# Fitting an antibody to a NIPSNAP family protein

How should a binder meet a surface where aromatic rings lie among charged side chains? Covering a ring is usually favorable, but covering a charge strips away its water, a cost that a well-placed polar partner must repay. This site on a NIPSNAP family protein from Microbacteriaceae poses that problem across helices, strands and loops, and the binder is an antibody Fv. Every structure and every effect on binding described here comes from computational prediction, not measurement.

Target sequence: MITIHLRYQIDPEQLDTFTEYGRRWIRLVNRLGGDHHGYFLPAEGDNDEAFALFSFPSLAAYEQYRRAAETDQECIDAYELVRGTGCIVRFERRFQTPLFGDAAVMGEPA

Starting Fv: VH: EVQLVQSGAEVKKPGASVKVSCKASGYTITDYPMYWVRQAPGQGLEWIGEINVQFGIKNFNEKFKSRATLTVDTSTSTAYLELSSLRSEDTAVYYCARISRDFYWGQGTLVTVSS VL: DIQMTQSPSSLSASVGDRVTITCKASQNVKNRLAWFQQKPGKAPKGLIRSASKLLSGVPSRFSGSGSGTDFTLTISSLQPEDFATYYCQQLEGSSWTFGQGTKVEIK

Structure prediction before any mutation:
């Protein structure tokens, strides 16, 4: 299991555009074999920082997702929302091993 | 400090290929799209294309799509433009640029195509 | 491709003049328009993004306006260092085309 951590620097004046971008990518990652944990938008503090977290079973599965997204029309459409707008100033990607709560802590076994 | 430093001038014959490099420093090259522009002597600016490693996307001016290749080598922090099947009208200064909140340009690379 | 037409192609002006350059797109580009300054032998320098947003370090005498198809770059009081060629560029289409340029010359 690998978790991808995205840290975005965004244009605060285009937060509505970024929100729609994030809404689409939650669905797109899930459709393309991932498990999206959400976008985290500015609330208190810095108004230009946002985060996203999603997981894949392996780096190989993540790379398959990356290749599929390059030609997927909905992924291309989502990129076009922000292309040339300055909405996403930059973002960085990190790969981490997740540590989630276990079933005993979160309640009854399924 | 953000800097884009391009490879030196090149002289090529028609039909050859050229590969222009653009080394980025002061930032992580994959954090931003890179795009390429050229300017023929005495002429205006012409957009060639872009590469966005983060999204795995390349976009090209249709004029160049069949002859241009854009790549990024993350280990050397270097972007590349390769232009094949060169013609005399490809003689130009070639620029790389990083476009976001701020615009950064390489110093330009003169490519001369002559018989 | 979206065609960008600048007016005028060239102009002569004196230091202190108000200079206006227009850029017209062949179809709606929203606010996805940038302006650049270029001096001979130099790389272009960004001035304005998103039609009206001044880039860092650009003097406040530069301003941009417009949306859709009609855009304007204004220099409120021309300075000696402003004699250059100015380009607009649209960033809406799949190909990001430039205008043909406007040369601002000393009178």
């Amino acid at each position: 299991m690998i978790t991808i951590h995205l840290r975005y620097q965004i244009d605060p004046e285009q937060l509505d555009t970024f929100t729609e971008y994030g809404r689409r990518w939650i669905r797109l990652v899930n459709r393309l074999g991932g498990d999206h944990h959400g976008y985290f938008l500015p609330a208190e503090g810095d108004n230009d920082e946002a985060f996203a977290l999603f997981s894949f079973p392996s780096l190989a599965a993540y790379e398959q997702y990356r290749r599929a997204a390059e030609t997927d029309q909905e992924c291309i459409d989502a990129y076009e929302l922000v292309r040339g707008t300055g909405c996403i100033v930059r973002f960085e990607r990190r790969f981490q091993t997740p540590l989630f709560g276990d079933a005993a802590v979160m309640g009854e076994p399924a | 400090e953000v800097q884009l430093v391009q490879s030196g001038a090149e002289v090529k014959k028609p039909g050859a290929s050229v590969k222009v490099s653009c080394k980025a420093s002061g930032y992580t090259i994959t954090d931003y799209p890179m795009y390429w522009v050229r300017q023929a002597p005495g002429q205006g600016l012409e957009w060639i294309g872009e590469i966005n490693v983060q999204f795995g996307i390349k976009n090209f001016n249709e004029k160049f799509k069949s002859r241009a290749t854009l790549t990024v080598d993350t280990s050397t922090s270097t972007a590349y433009l390769e232009l094949s099947s060169l013609r005399s009208e490809d003689t130009a200064v070639y620029y790389c640029a990083r476009i976001s909140r701020d615009f950064y340009w390489g110093q330009g690379t003169l490519v001369t195509v002559s018989s | 491709d979206i065609q960008m037409t600048q007016s005028p192609s060239s102009l002569s002006a004196s230091v202190g003049d108000r200079v206006t350059i227009t850029c017209k797109a062949s179809q709606n580009v929203k606010n996805r328009l940038a302006w650049f300054q270029q001096k001979p032998g130099k790389a272009p320098k960004g001035l304005i993004r998103s039609a009206s947003k001044l880039l860092s370090g650009v003097p406040s005498r530069f301003s941009g306006s417009g949306s859709g198809t009609d855009f304007t770059l204004t220099i409120s009081s021309l300075q000696p260092e402003d004699f250059a060629t100015y380009y607009c560029q649209q960033l809406e289409g799949s190909s990001w085309t430039f205008g043909q340029g406007t040369k601002v010359e000393i009178k």

H: and L: mark residues of the antibody's heavy and light chains, and residues without a prefix belong to the target. Numbering is sequential along each chain. Each variant is built on, and compared with, the template, meaning the best design so far.

## Heavy CDR2 and the surrounding loops

Q: What does H:Q54E, an amide turned into an acid in CDR-H2, do?

A: It is predicted to impair binding. H:Q54 rests against F91 and hydrogen-bonds to its backbone. Glutamate keeps the packing and forms salt bridges with R66 and R93, but the bond to F91 goes, as do a backbone bond to R93 and the contact between H:F55 and F91. In this loop setting, the new charge pairs apparently do not repay those losses.

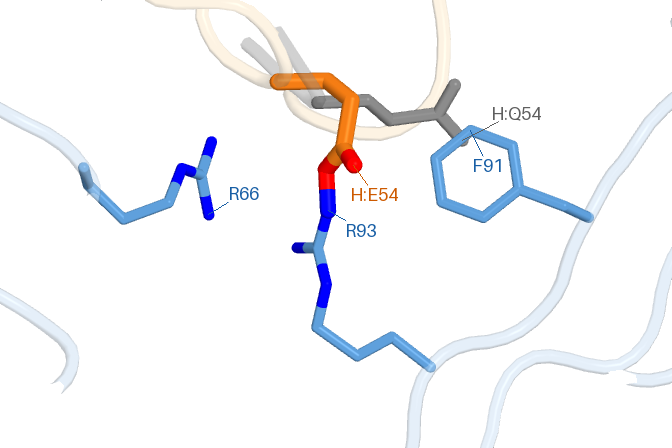
H:Q54E is shown with the old side chain in gray, the new one in orange, and target residues R66, F91 and R93 in blue. The close-ups each come from a single predicted structure, whose polar contacts are dashed; the text goes by what most predictions agree on, which may be fewer bonds.

Q: How does H:Y32W + L:R32K + L:S94Y, spread over CDR-H1, CDR-L1 and CDR-L3, fare?

A: Computed binding goes down. Tryptophan keeps the contact that H:Y32 makes with V89 but misses R90. L:R32 lies against T85 and bonds to the L81 backbone, whereas the shorter lysine only grazes T85. L:Y94 preserves a backbone bond to R83. Either of the first two substitutions could be responsible.

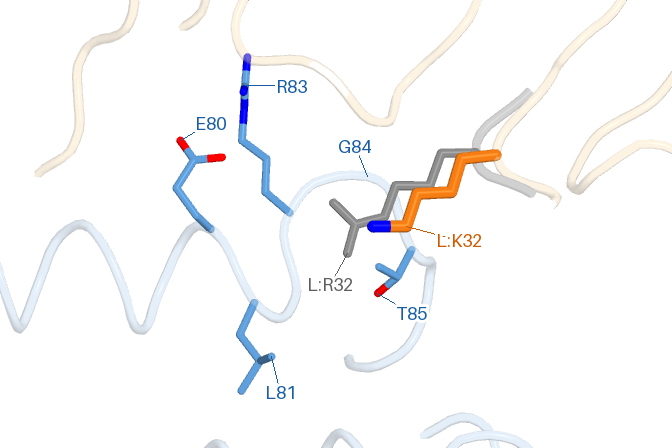
L:R32K appears beside target residues L81, G84 and T85.

Q: What follows from H:N52D + H:F55W + H:G56L, all in CDR-H2?

A: Predicted affinity is lower. Tryptophan adds W25 to the partners of H:F55, which are Y21, Y79 and F91. Leucine reaches R66, R67 and E70, where glycine makes little contact. Aspartate, however, gives up the hydrogen bond and packing between H:N52 and Y79. The contacts do not settle the cause, but covering more surface is evidently no guarantee of a gain.

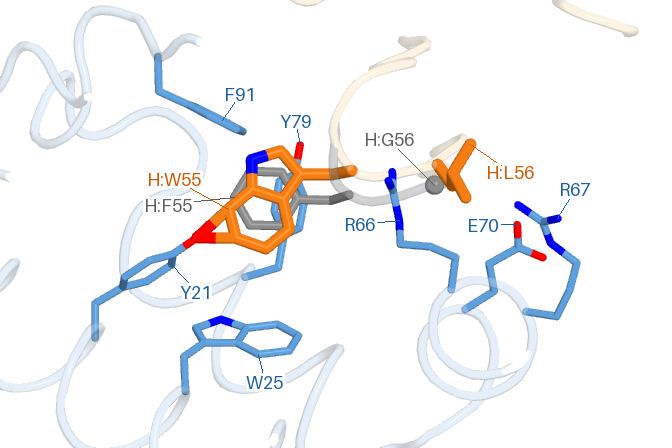
H:F55W + H:G56L are drawn with target residues Y21, W25, R66, E70 and Y79.

Q: What happens with H:F55S alone?

A: The predicted effect is strongly negative. Phenylalanine nestles among Y21, Y79 and F91, while the serine variant cannot be placed reliably on the target. Serine is probably too short to engage this aromatic cluster.

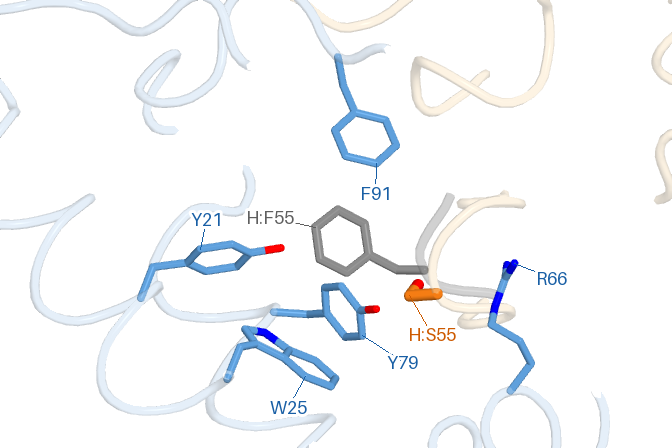
H:F55S is shown with target residues Y21, W25, Y79 and F91.

Q: And H:N52Q + H:G56T, two polar substitutions in the same loop?

A: Computed binding is essentially unchanged. Glutamine loses the hydrogen bond to Y79, while threonine bonds to R66 and leans on E70. H:D31 also gains a backbone bond with F91. Losses and gains may cancel, and the starting design remains the template.

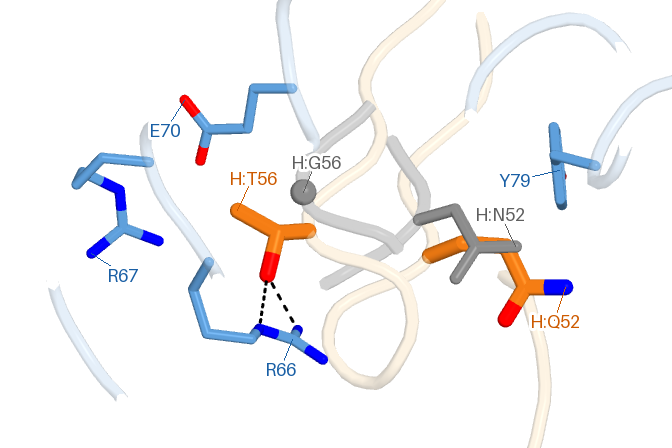
H:N52Q + H:G56T appear with target residues R66, E70 and Y79.

Q: What comes of H:F55M + H:S100E + L:G93S, which also involves both CDR3 loops?

A: This variant is expected to hurt binding. Methionine touches Y79 and F91 but no longer Y21. H:E100 bonds to the backbone of G84, where serine bonds to that of V89, and L:S93 keeps its backbone bond to R83. Nearby, H:N52 loses its bond to Y79 and H:N59 its contact with R83. No single substitution can be blamed.

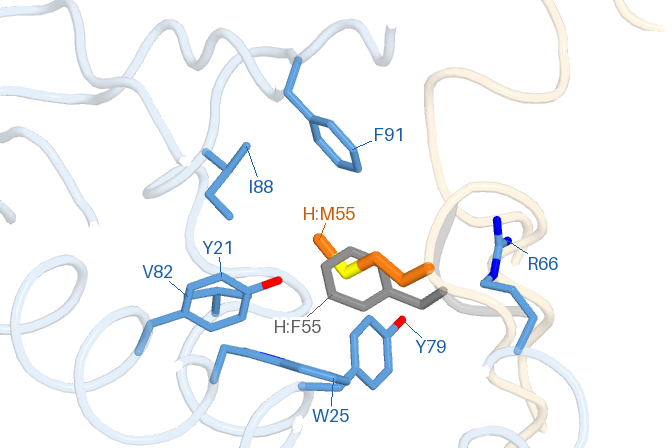
H:F55M is drawn among target residues Y21, W25, Y79 and F91.

## Around target R83 and the light chain

Q: What is the effect of L:W96Y, one aromatic for another in CDR-L3?

A: It is predicted to impair binding. Tryptophan covers both R83 and G84 in a target loop. Tyrosine still meets R83 and adds a hydrogen bond to it, but leaves G84, and L:R32 loses its bond to L81. Because glycine leaves the backbone exposed, a broad, flat ring may suit this spot better than an extra polar bond does.

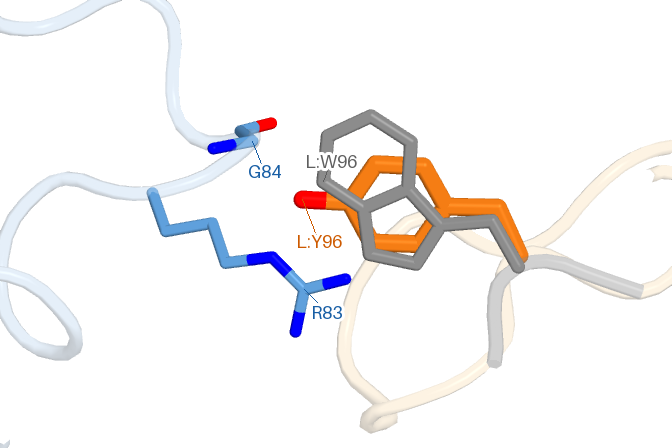
L:W96Y is shown beside target residues R83 and G84.

Q: How does H:E50I + H:F55M + L:S94D compare with the template?

A: Computed binding goes down sharply. No dependable arrangement of the complex emerges, so only the old contacts offer clues. H:E50, in CDR-H2, forms a salt bridge with R83 and a hydrogen bond with Y79, and isoleucine can make neither. That is a plausible cause, though the variant also removes the H:F55 ring and adds an acid where L:S94 meets R83.

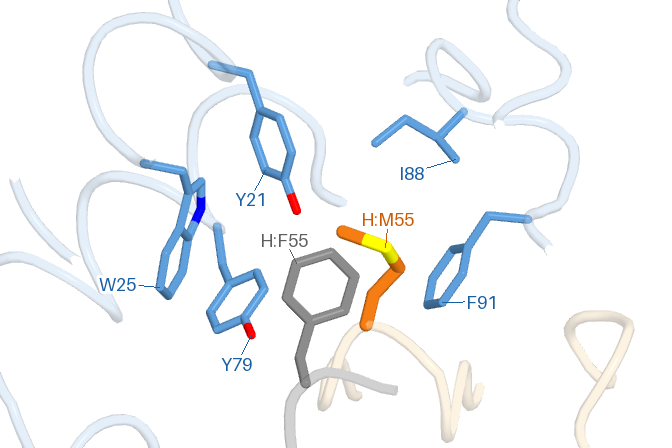
H:F55M appears with target residues Y21, W25, Y79, I88 and F91.

Q: What about H:R101M + L:R32Q + L:K53G, which replaces three positive side chains?

A: The predicted effect is neutral, and the template stays. In CDR-H3, methionine sits against V89 as arginine does. Glutamine keeps T85 but drops the bond to L81. Glycine in CDR-L2 abolishes the salt bridges to D11 and E13, and the one between L:R49 and D11 goes too. These charge pairs seem to contribute little, perhaps because water competes for them.

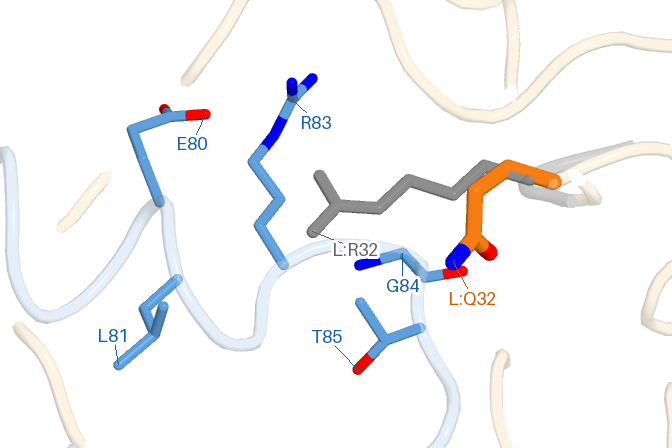
L:R32Q is drawn near target residues L81, G84 and T85.

## The heavy chain along the target's strands and helices

Q: What does H:V53Y, a larger side chain in CDR-H2, bring?

A: Predicted affinity is about the same, and the substitution is not kept. Valine and tyrosine both hold R66 through a backbone hydrogen bond, and the ring appears to find no partner. Elsewhere, L:R32 again loses its bond to L81.

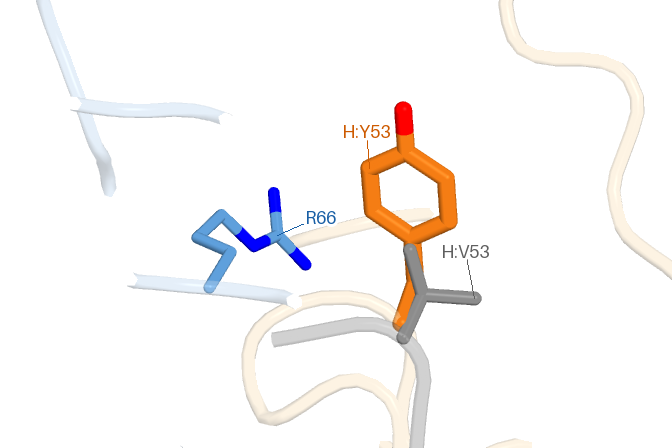
H:V53Y is shown next to target residue R66.

Q: What does H:D31E, one extra methylene in CDR-H1, change?

A: It is predicted to improve binding, and this variant becomes the template. Aspartate sits near the like charge of E92 with no offsetting contact. Glutamate remains close to that charge, but it forms a salt bridge with R90 and lies against F91 and E92. Since the charge is the same, the gain probably comes from a longer reach onto the strand.

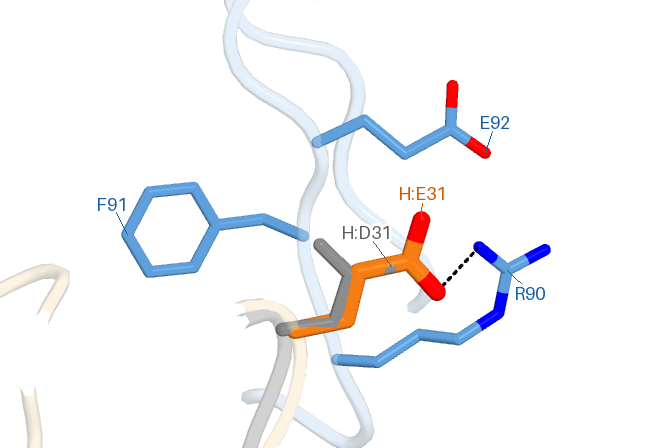
H:D31E appears alongside target residues R90, F91 and E92.

Q: Where does H:Y32R + H:N59P + L:L91I lead?

A: Predicted affinity is lower. The antibody shifts on the target. Arginine abandons the tyrosine's contacts with V89 and R90, isoleucine in CDR-L3 leaves G84, and proline in CDR-H2 meets I76 and Y79 instead of R83. H:E31 also loses its salt bridge and its packing against F91, which suggests that the disturbance spreads beyond the substituted positions.

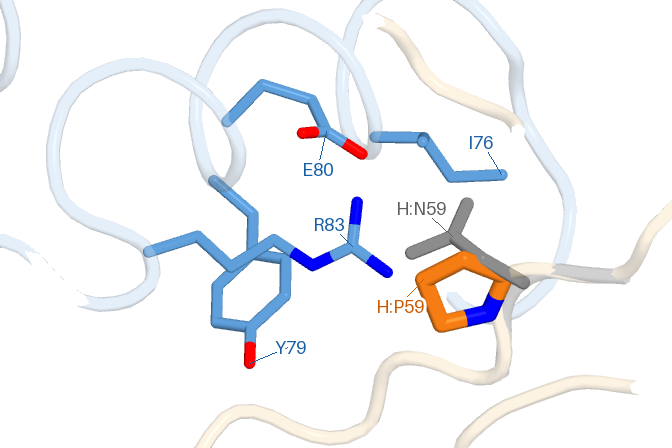
H:N59P is drawn with target residues I76, Y79, E80 and R83, with the old binder overlaid on the new pose.

Q: How does H:E31Y + H:R101V + L:S94E turn out?

A: Computed binding holds level, so the template keeps H:E31. Tyrosine cannot form the salt bridge but still rests on R90 and E92, consistent with reach mattering more than charge here. Valine preserves the V89 contact, and L:E94 the backbone bond to R83.

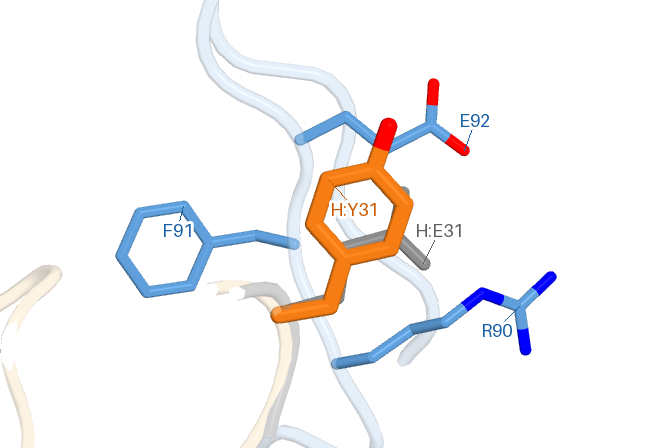
H:E31Y is shown against target residues R90, F91 and E92.

Q: What results from the adjacent pair H:V53P + H:Q54E?

A: The predicted effect is strongly positive, and both substitutions join the template. Position H:53 keeps its backbone bond to R66 and adds one to R93. Where glutamine bonds to R66 and R93, glutamate now hydrogen-bonds to Y8 and Y21, retaining the F91 packing and a backbone bond to R93. H:F55 leaves Y79 and F91 and gains W25.

On the starting design, H:Q54E alone pairs with arginines and is expected to hurt. Proline restricts the backbone and may steer the acid toward the tyrosine hydroxyls instead. This remains an inference, since proline is not tried alone and H:E31 is now present as well.

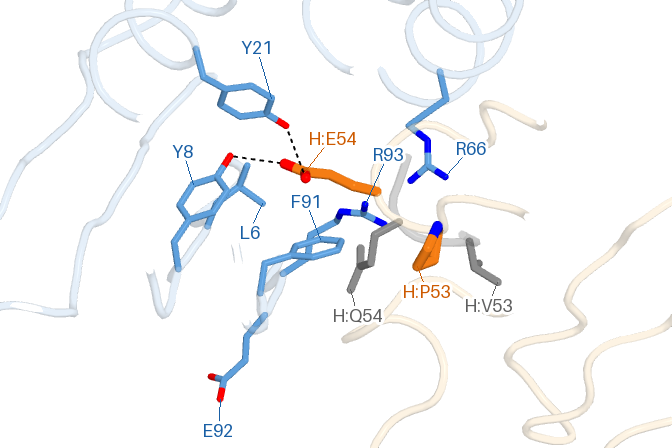
H:V53P + H:Q54E appear among target residues Y8, Y21, R66, F91 and R93.

Q: What does H:Y32H + H:N52D + H:E54N do to this template?

A: It is expected to hurt binding severely. Histidine loses R90 but bonds to the V89 backbone, and aspartate adds a bond to Y79. Asparagine, shorter than glutamate and uncharged, bonds to R66 and R93 but loses Y8 and Y21. H:E31 also gives up its backbone bond with F91. Losing the bonds to Y8 and Y21 is a likely cause, although this variant does not isolate it.

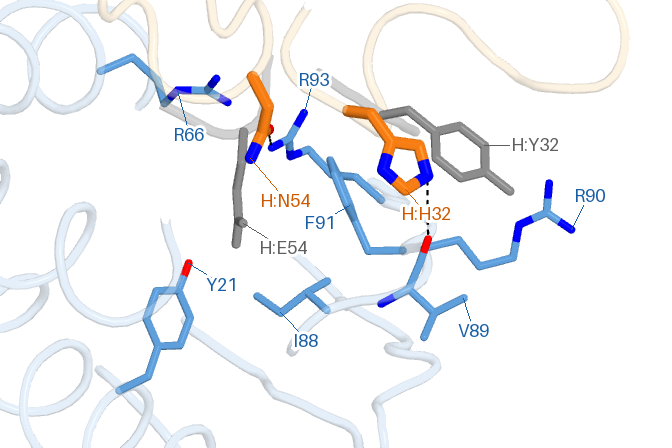
H:Y32H + H:E54N are drawn with target residues Y21, R66, V89, R90 and R93.

Q: How does H:N52G + H:F55Q + H:G56N, on either side of the proline and glutamate, fare?

A: Computed binding goes up, and all three substitutions enter the template. Glycine largely gives up the contact with Y79. Glutamine keeps the phenylalanine's packing against W25, adds A69 and hydrogen-bonds to Y65. H:N56 settles against E70, which the former glycine only brushes. Nearby, H:K58 gains a salt bridge with E70, H:I57 meets C75 and H:E54 packs against Y8.

Unlike serine, glutamine may be long enough to reach the aromatic cluster while offering a polar tip, and H:G52 may give the loop room to adjust. The credit belongs to the combination.

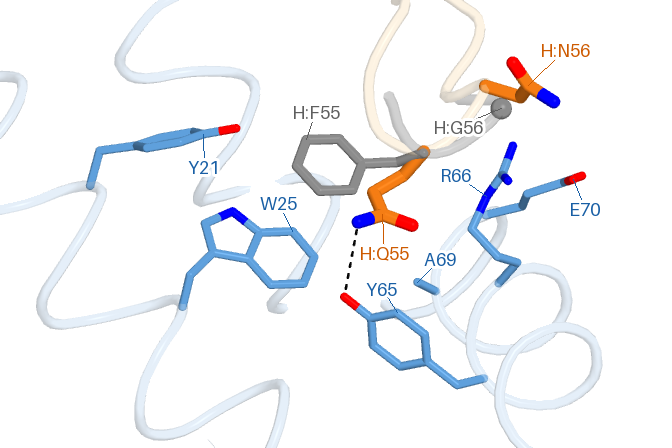
H:F55Q + H:G56N are shown with target residues W25, Y65, A69 and E70.

Q: What is the outcome of H:Y32M + H:N59F + L:L91I?

A: The predicted effect is negative, so the template stands. Methionine keeps R90, isoleucine keeps G84, and phenylalanine extends the asparagine's R83 contact to I76, Y79 and E80. Elsewhere, H:E31 stops packing against R90, H:S100 loses its bond to V89, and L:R32 leaves T85. The added bulk may loosen other parts of the interface, but the contacts give no clear explanation.

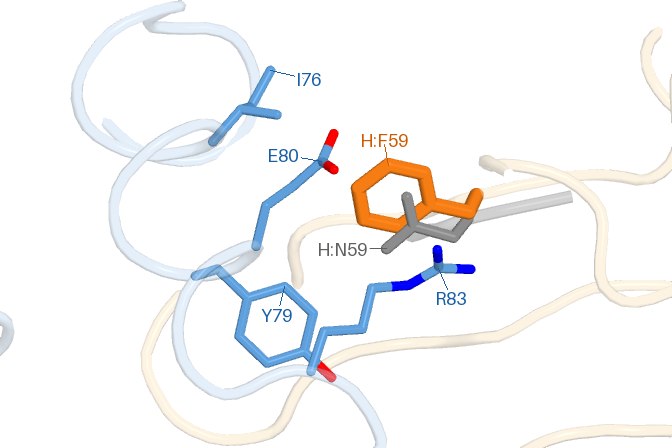
H:N59F appears beside target residues I76, Y79, E80 and R83.

## The interface as a whole

The best design carries H:D31E + H:N52G + H:V53P + H:Q54E + H:F55Q + H:G56N, with the light chain unchanged. Its predicted affinity is far higher than that of the starting design, and its interface is modelled with confidence.

Final Fv: VH: EVQLVQSGAEVKKPGASVKVSCKASGYTITEYPMYWVRQAPGQGLEWIGEIGPEQNIKNFNEKFKSRATLTVDTSTSTAYLELSSLRSEDTAVYYCARISRDFYWGQGTLVTVSS VL: DIQMTQSPSSLSASVGDRVTITCKASQNVKNRLAWFQQKPGKAPKGLIRSASKLLSGVPSRFSGSGSGTDFTLTISSLQPEDFATYYCQQLEGSSWTFGQGTKVEIK

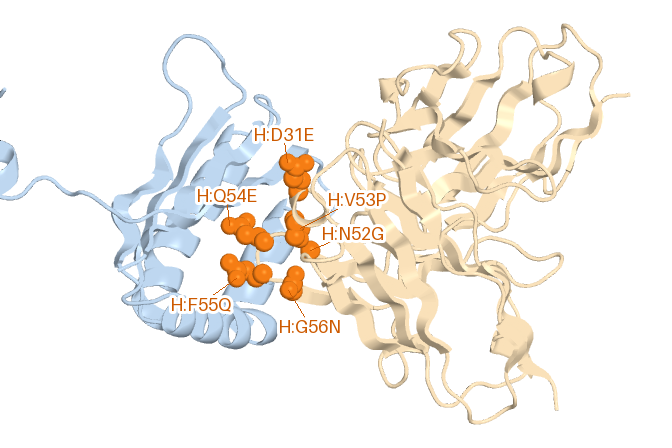
The final complex is shown with the target in pale blue, the binder in pale orange, and the side chains that differ from the start as orange spheres.

The predictions favor a CDR-H2 that brings long polar side chains to the target's aromatic residues. The largest gain comes from proline at H:53 together with glutamate at H:54, which bonds to Y8 and Y21. In that setting, glutamine at H:55, accompanied by H:G52 and H:N56, meets W25 and Y65. Along the strand from R90 to E92, H:31 does better with a side chain longer than aspartate.

Around R83, the predictions favor keeping the broad ring of L:W96 and, less certainly, the acid of H:E50. H:Y32, H:N59 and L:L91 are also sensible to retain, though they are only ever replaced in combinations. H:101 seems tolerant of side chains that still touch V89, and the salt bridges to D11 and E13 appear dispensable.

The predictions argue against serine at H:55, against trading the tyrosine-bonded H:E54 for a shorter amide, and against introducing that glutamate on its own. They also give little support to adding bulk simply to cover more surface. On this target, they favor side chains with the length and orientation to reach a suitable partner.